Mutating a nanobody against a bacterial SAM hydroxide adenosyltransferase domain protein

The target was a bacterial S-adenosyl-L-methionine hydroxide adenosyltransferase C-terminal domain-containing protein.

Target sequence: MHWSSVREAHGAVAGTVLHVDRFGNLVTSIRAEAFESFGAVSVRLAGRALPFVGTYGDLTPGQAGALVGGSGRLEIAVREGSAAARLRARRGTPVVVSRSSPVRRVRRRP

Starting nanobody, numbered sequentially along the chain: QVQLVESGGGSVQAGGSLRLSCAASGYIFSIYAIAWFRQAPGKGDERVAVIGRFSGSTNYADSVKGRFTISQDNAKNTVYLQMNSLKPEDTALYYCASRLFGYTGAGFTNWGQGTQVTVSS

A model of the two together, with the target as the first chain:
């Protein structure tokens, strides 16, 4: 059981869902200070990529996303819905925050 | 949205001290760093100090190390810049800026309007 654990590696932090709040949001074990230095981040819940947003209002209705909430932790929400129900997630569901490189892709042209 | 409002600027003689405040409002949970910048006439912007909101870690420009101290009071959503041993070269518009979770690749994204500091010899 990893419900209270957080694992840190260079450029990534792994944790779990601690609980589902009364709105259906997932509150995770990952504290914001664990990824504060990452700058841009990518978030995966049970391997599923989620957009990382600044506020709940950055989501469109029905959209799932990750954000830092009033708990000071990474949270996962669905705007106008339940993240727990929509994503079929519960206490213990694994979550990862990874450092995301800035997009400066240099592609060879055919 | 996040708003930043600076205060505490003014005129002081060389060797004096001032304390600047940067008050944050709005969705403050997305703020992960606040920095103080300054712009003197005829010069580019200089980042003078940075504080990590959750870690409390600090970083300073070489030009102000030992004289300036950045700090925060998260209960008041306010970051401070204590400026001691002020020099005429510290004369500038001082402004704060924030880094927000959820914005990719950008540096500081939300800026205050600034507070003037004038140091006379």
């Amino acid at each position: 059981m990893h419900w209270s654990s957080v694992r840190e590696a260079h450029g990534a932090v792994a944790g779990t869902v601690l609980h589902v709040d009364r709105f259906g949001n997932l509150v995770t074990s990952i504290r914001a200070e664990a990824f504060e230095s990452f700058g841009a981040v990518s978030v995966r819940l049970a391997g599923r990529a989620l957009p990382f947003v600044g506020t709940y209002g950055d989501l469109t209705p029905g959209q799932a996303g990750a954000l830092v909430g009033g708990s000071g932790r990474l949270e996962i929400a669905v705007r106008e819905g339940s993240a727990a129900a929509r994503l079929r997630a519960r206490r213990g569901t694994p979550v990862v925050v990874s450092r995301s490189s800035p997009v400066r892709r240099v592609r060879r042209r055919p | 949205q996040v708003q930043l409002v600076e205060s505490g600027g003014g005129s002081v003689q060389a060797g004096g001290s001032l304390r600047l405040s940067c008050a944050a409002s709005g969705y403050i949970f997305s703020i992960y760093a606040i920095a103080w910048f300054r712009q003197a006439p005829g010069k580019g912007d200089e980042r003078v100090a940075v504080i990590g909101r959750f870690s409390g870690s600090t970083n300073y420009a070489d030009s102000v190390k030992g004289r300036f101290t950045i700090s925060q009071d998260n209960a008041k959503n306010t970051v401070y810049l204590q400026m001691n041993s002020l020099k005429p070269e510290d004369t500038a518009l001082y402004y704060c800026a924030s880094r927000l979770f959820g914005y990719t690749g950008a540096g500081f994204t939300n800026w205050g309007q600034g507070t003037q500091v004038t140091v006379s010899s």

The structures and binding effects described here may be plausible, but all were computed and none was measured.

The first mutant, F29→Y + G102→S, was a poorer predicted binder than the starting nanobody, which remained the working design. F29 in CDR1 had rested on target G69 and G70, while G102 in CDR3 had grazed target F52, V53 and G54. Both mutations added a hydroxyl, but the mutant could not be placed reliably, leaving the cause unclear.

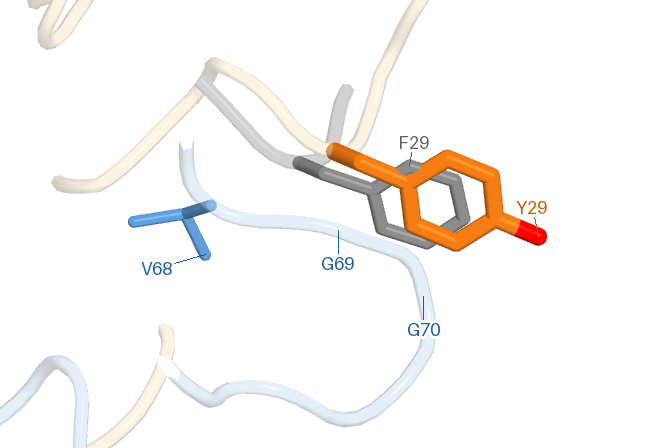
F29→Y near target V68, G69 and G70, with the old side chain gray, the new one orange and target residues blue. Dashes in these pictures mark polar contacts in a single prediction; the text goes by what most predictions agree on, which may be fewer bonds.

F54→Y + F101→I also lowered predicted affinity and was dropped. F54 in CDR2 had lain against target A32, E33 and E36, and F101 in CDR3 against target A32, F35, E36, F52 and V68. No dependable pose emerged, though a smaller, branched isoleucine might fill that largely hydrophobic site less well than a flat ring.

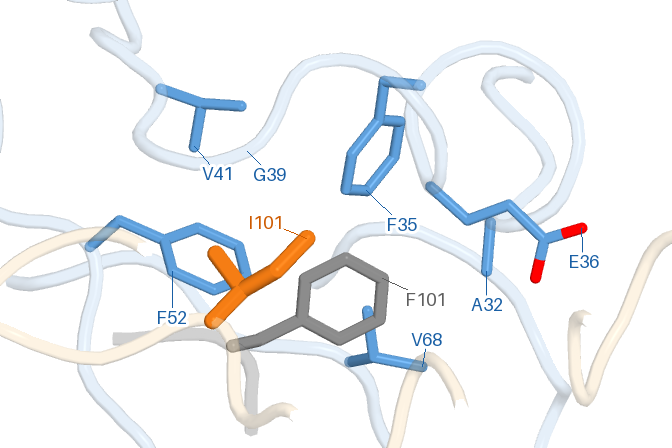
F101→I among target A32, F35, E36, G39, V41, F52 and V68.

With F54→Y + S57→K, the modelled interaction got much stronger, and this mutant became the working design. Y54 kept the contacts with target A32 and E33 and the backbone hydrogen bond to E36, but traded packing on E36 for packing on V68. Neither serine nor lysine at CDR2 position 57 touched the target steadily, although added positive charge might suit the target's glutamates. The two contributions could not be separated, but the result suggested that F101→I had been the previous mutant's problem.

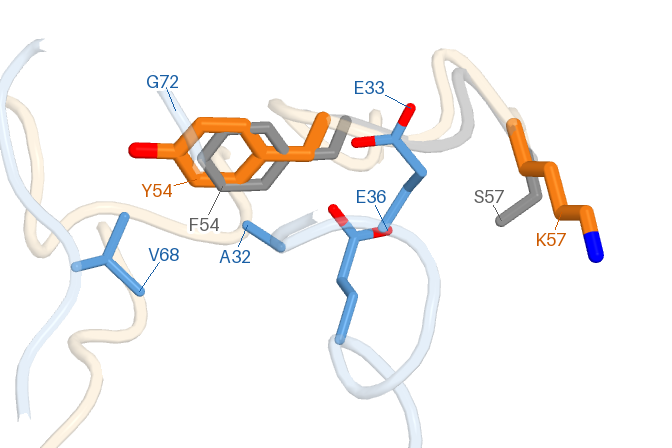
F54→Y + S57→K, with target A32, E33, E36, V68 and G72.

Y54→G + G107→F was expected to be a much weaker binder and was discarded. Glycine removed the ring that had covered target A32, E33 and V68, while phenylalanine added bulk at a CDR3 position with no steady contact. The missing ring was a plausible cause, but the pose was too uncertain to tell.

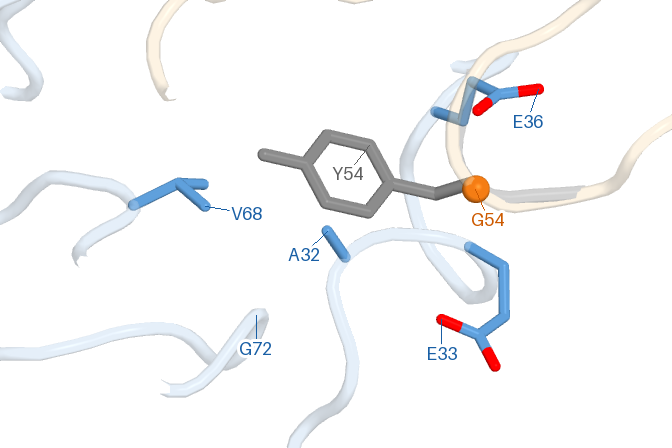
Y54→G laid onto the earlier design's pose, near target A32, E33, E36, V68 and G72.

Y32→N + T104→S was predicted to boost binding, and both mutations were carried forward. Y32 in CDR1 had only packed against target E36, whereas the smaller asparagine, whose amide can donate hydrogen bonds, also bonded to that residue's backbone. In CDR3, S104 gave up the threonine's contact with target A40. The pose shifted, and binder Y103 settled against target G39 and formed a backbone-to-backbone hydrogen bond with A40. These new bonds may have outweighed the lost contact.

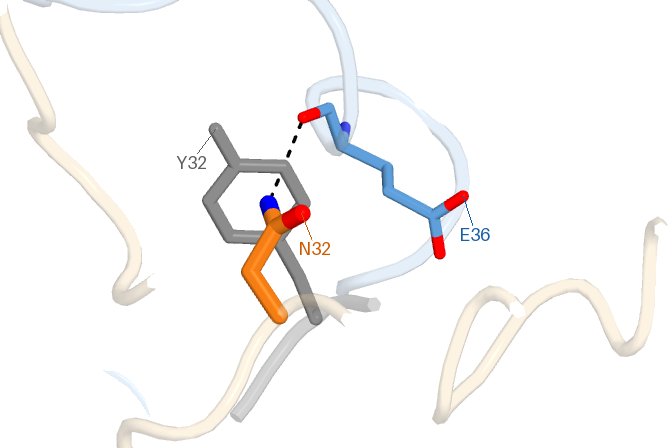
Y32→N beside target E36.

Predicted affinity was far lower for F29→S + A106→L, so the working design stood. S29 hydrogen-bonded to the backbone of target V68 and still touched G69, but lost G70. L106 in CDR3 reached target G39, where alanine had made no steady contact. As the pose moved, however, binder Y27 lost its own bond to V68, and binder Y103 lost its hold on G39 and A40. The new contacts seem to have displaced more useful ones.

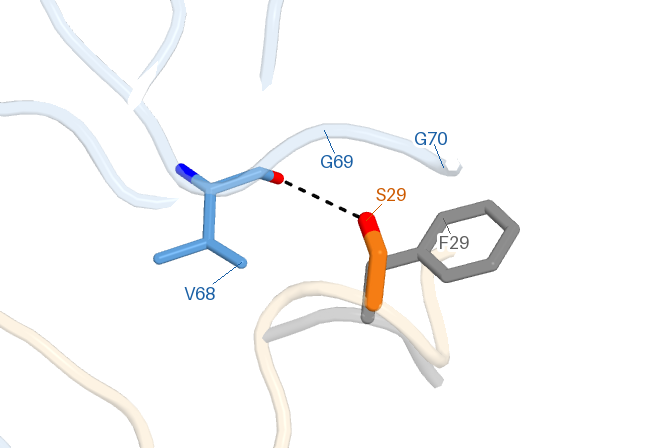
F29→S near target V68, G69 and G70.

G107→L + F108→L gave a poorer predicted binder and was set aside. Neither CDR3 position touched the target steadily before or after, yet the pose shifted and binder Y103 again came away from target G39 and A40. Residues outside the interface can shape a loop, and G107, now twice replaced without benefit, may have supplied a needed bend.

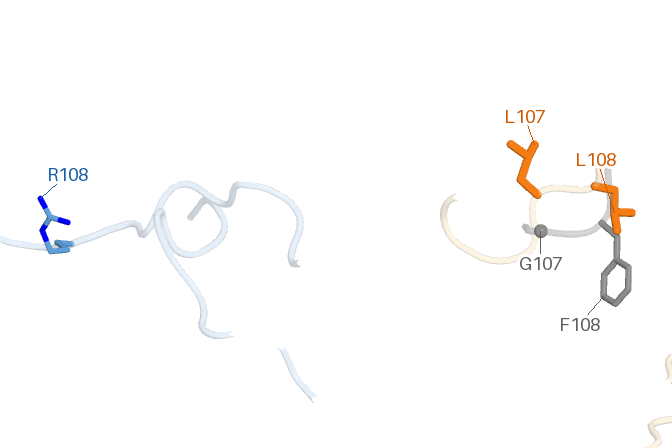
The binder's G107→L + F108→L, with the target's R108.

N32→H + G102→W was predicted to diminish binding sharply and was not kept. N32 had bonded to the backbone of target E36, and G102 had sat in light contact with target G39, A40 and F52. Rings at these positions may have crowded the interface, though no trustworthy pose was available to show it.

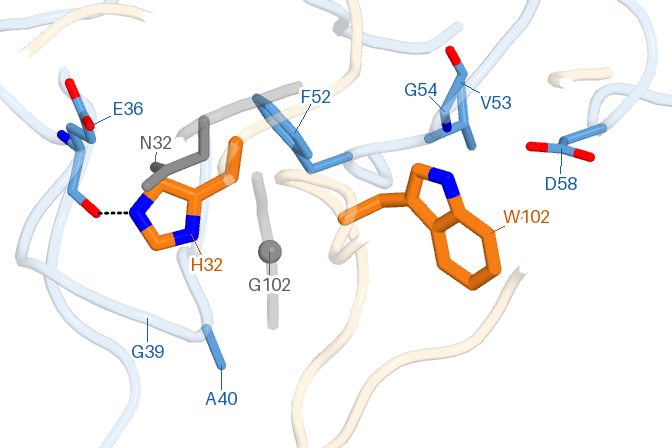
N32→H + G102→W, with target E36, G39, A40, F52, V53, G54 and D58.

A33→S + G52→R was expected to be a stronger binder and became the working design. Position 33 in CDR1 made no steady contact with either side chain. In CDR2, G52 had only brushed target E36, but the long arginine packed against it and hydrogen-bonded to its backbone. Binder N32 stopped packing on E36, and binder S55 lost its backbone bond to that residue while keeping its side-chain bond. Arginine suits an acidic neighborhood and was the likelier contributor, although it was not tested alone.

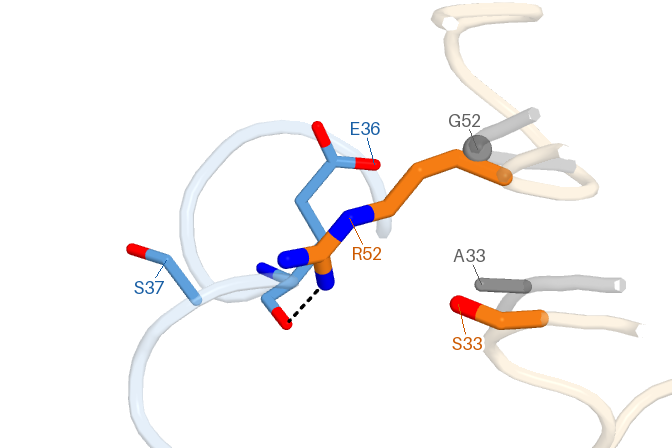
A33→S + G52→R, with target E36 and S37.

The modelled interaction got much weaker with S30→F + N32→D, which was rejected. S30 in CDR1 had fitted against target G54, where a ring might lack room. Aspartate is about the size of asparagine, but cannot donate a side-chain hydrogen bond and would bring negative charge close to target E36. Without a reliable pose, both explanations remained conjecture.

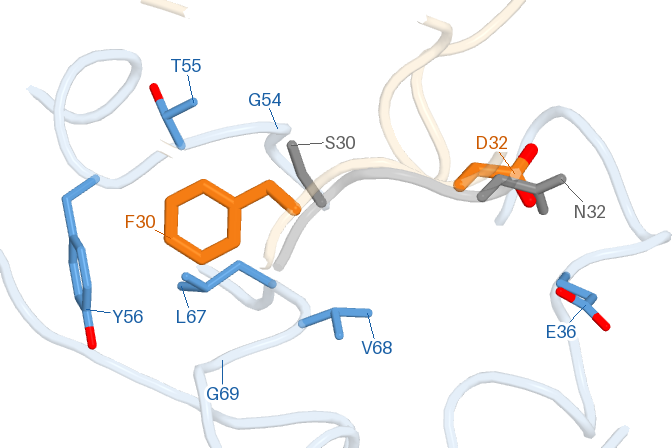
S30→F + N32→D, with target E36, G54, T55, Y56, L67, V68 and G69.

F101→K + Y103→N was a far poorer predicted binder and went no further. Two contacting rings were removed, F101 from the site around target F35, F52 and V68, and Y103 from target G39. The complex could not be modelled with confidence, but a charged lysine would be an unlikely match for hydrophobic surroundings.

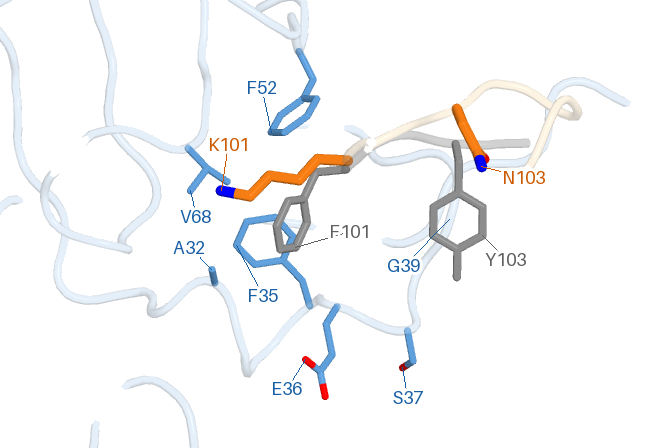
F101→K + Y103→N laid onto the earlier design's pose, with target A32, F35, E36, S37, G39, F52 and V68.

For S55→R + Y103→R, predicted affinity was lower, and the working design was unchanged. In place of serine's hydrogen bond, R55 formed a salt bridge with target E36 and packed on E33 and E36. Binder R52 swapped its bond to the E36 backbone for a salt bridge too, and binder F29 gained contact with target V68. However, binder Y54 left target V68 and G72, and R103 kept the backbone bond to A40 without packing on G39. The salt bridges apparently did not repay the lost aromatic packing.

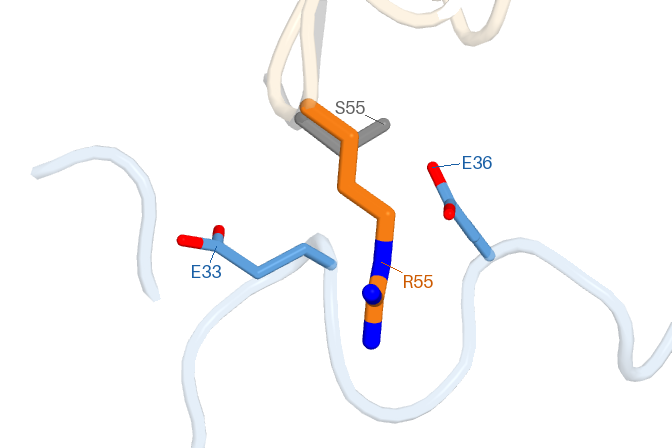
S55→R near target E33 and E36.

S30→A + S55→G was predicted to diminish binding greatly and was dropped. A30 still packed on target G54, as serine had. G55, with no hydroxyl, lost the hydrogen bond to target E36 and only skimmed E33 and E36. That pointed to position 55 as the likelier source of the loss.

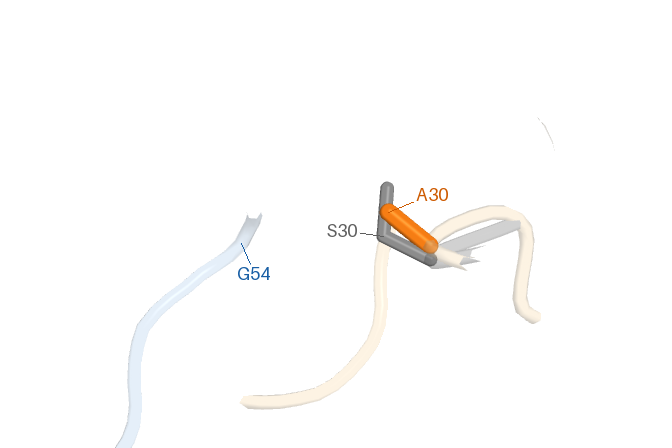
S30→A beside target G54.

F29→K + Y103→I was expected to be a much weaker binder and was also discarded. K29 touched target G70 but no longer G69, and binder Y27 lost its bond to the backbone of target V68. I103 made only glancing contact with target G39 and A40, losing tyrosine's packing and backbone bond. Glycines leave the target's backbone exposed, and flat rings probably covered it better than flexible or branched chains.

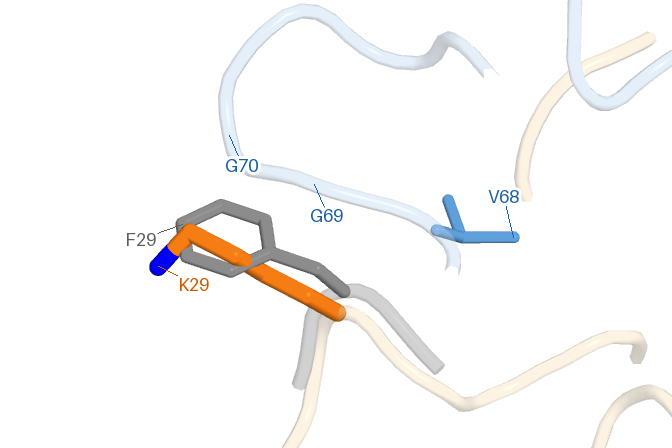
F29→K near target V68, G69 and G70.

Y27→L + Y103→H weakened the modelled interaction and was not adopted. Y27 in CDR1 had spanned target G54, T55 and Y56 and hydrogen-bonded to the V68 backbone. Leucine, shorter and without a hydroxyl, touched only T55. H103 preserved the backbone bond to target A40 but not the packing on G39, suggesting that its smaller ring was an incomplete substitute.

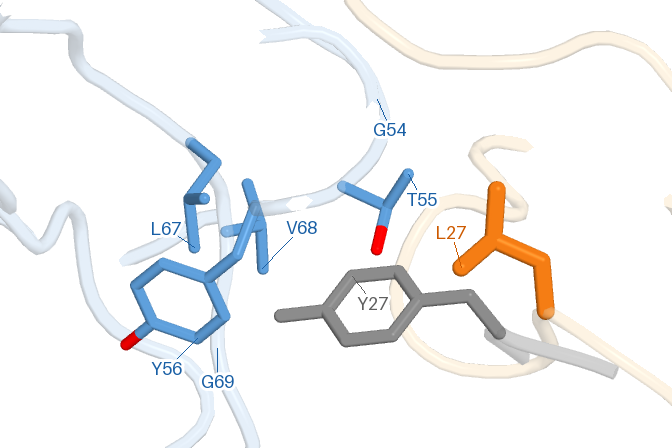
Y27→L, with target G54, T55, Y56, L67, V68 and G69.

Predicted affinity fell steeply with S55→G + G102→K, leaving the working design in place. G55 bonded to target E36 through its backbone instead of a side chain. K102 gave up glycine's backbone bond to target G39, packing on V53 and G54 and forming a salt bridge with D58. In the shifted pose, binder R52 touched target S37 and binder S104 bonded to the G39 backbone, but binder Y103 lost its bond to A40. The original backbone pairing and serine hydroxyl may have been worth more than these additions.

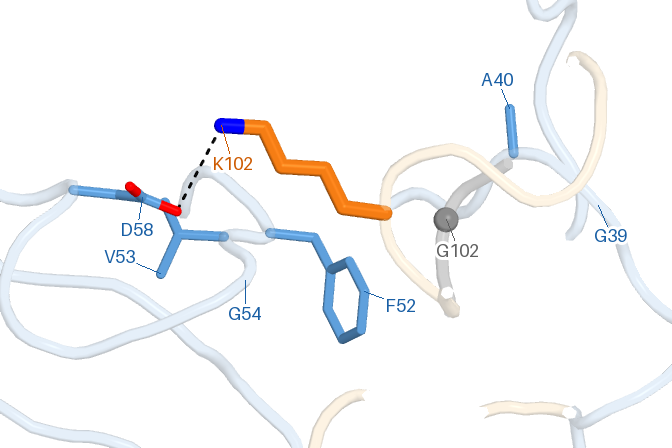
G102→K, with target G39, A40, F52, V53, G54 and D58.

F29→Y + S55→R was a poorer predicted binder and was not retained. Y29 covered target G69 and G70 as phenylalanine had. R55 packed on target E33 and E36, replacing serine's side-chain bond to E36 with bonds to the E33 backbone and from its own backbone to E36. Binder Y54 gained a backbone bond to E36 but lost contact with G72, as in the earlier R55 mutant. Arginine may have disturbed its neighbor, though the contacts did not clearly explain the decline.

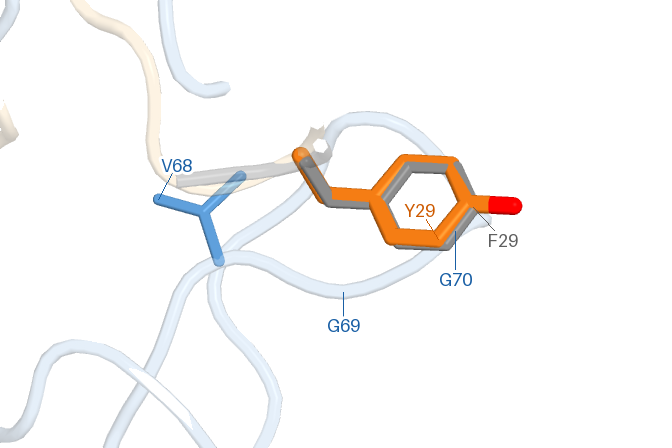
F29→Y near target V68, G69 and G70.

The best design overall carried Y32→N + A33→S + G52→R + F54→Y + S57→K + T104→S. Its interface was modelled with confidence, and it was expected to be a much stronger binder than the starting nanobody.

Final sequence: QVQLVESGGGSVQAGGSLRLSCAASGYIFSINSIAWFRQAPGKGDERVAVIRRYSGKTNYADSVKGRFTISQDNAKNTVYLQMNSLKPEDTALYYCASRLFGYSGAGFTNWGQGTQVTVSS

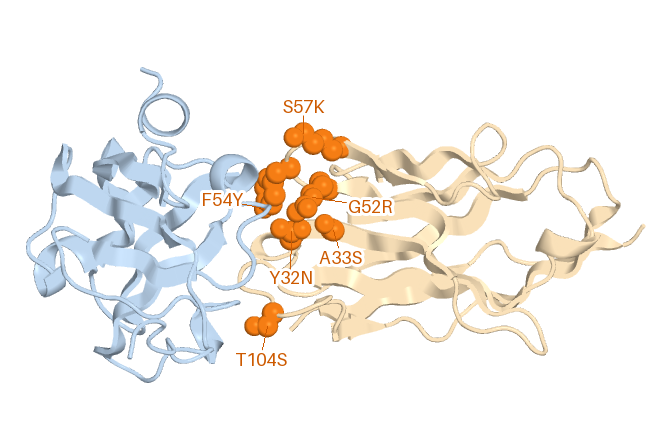
The final complex, with the target pale blue, the binder pale orange and side chains that differ from the start as orange spheres.

Against this target, the predictions favored aromatic binder residues for packing: F101 in the site around target F35, F52 and V68, Y54 over A32, E33, V68 and G72, F29 on G69 and G70, and Y27 along G54 to Y56 with a bond to the V68 backbone. Around target E36 they favored hydrogen-bond donors, namely a compact asparagine at binder position 32, a long arginine at 52 and a small serine at 55. They also favored a small S30 against target G54, and G102 and Y103 pairing backbone to backbone with target G39 and A40.

Because mutations came in pairs, the cautions are inferences. The predictions argued against removing those rings, putting histidine or aspartate at binder position 32, enlarging G102 or G107, and replacing S55 with glycine or arginine. Mutants that gained salt bridges while losing established packing or backbone bonds were predicted to bind more weakly.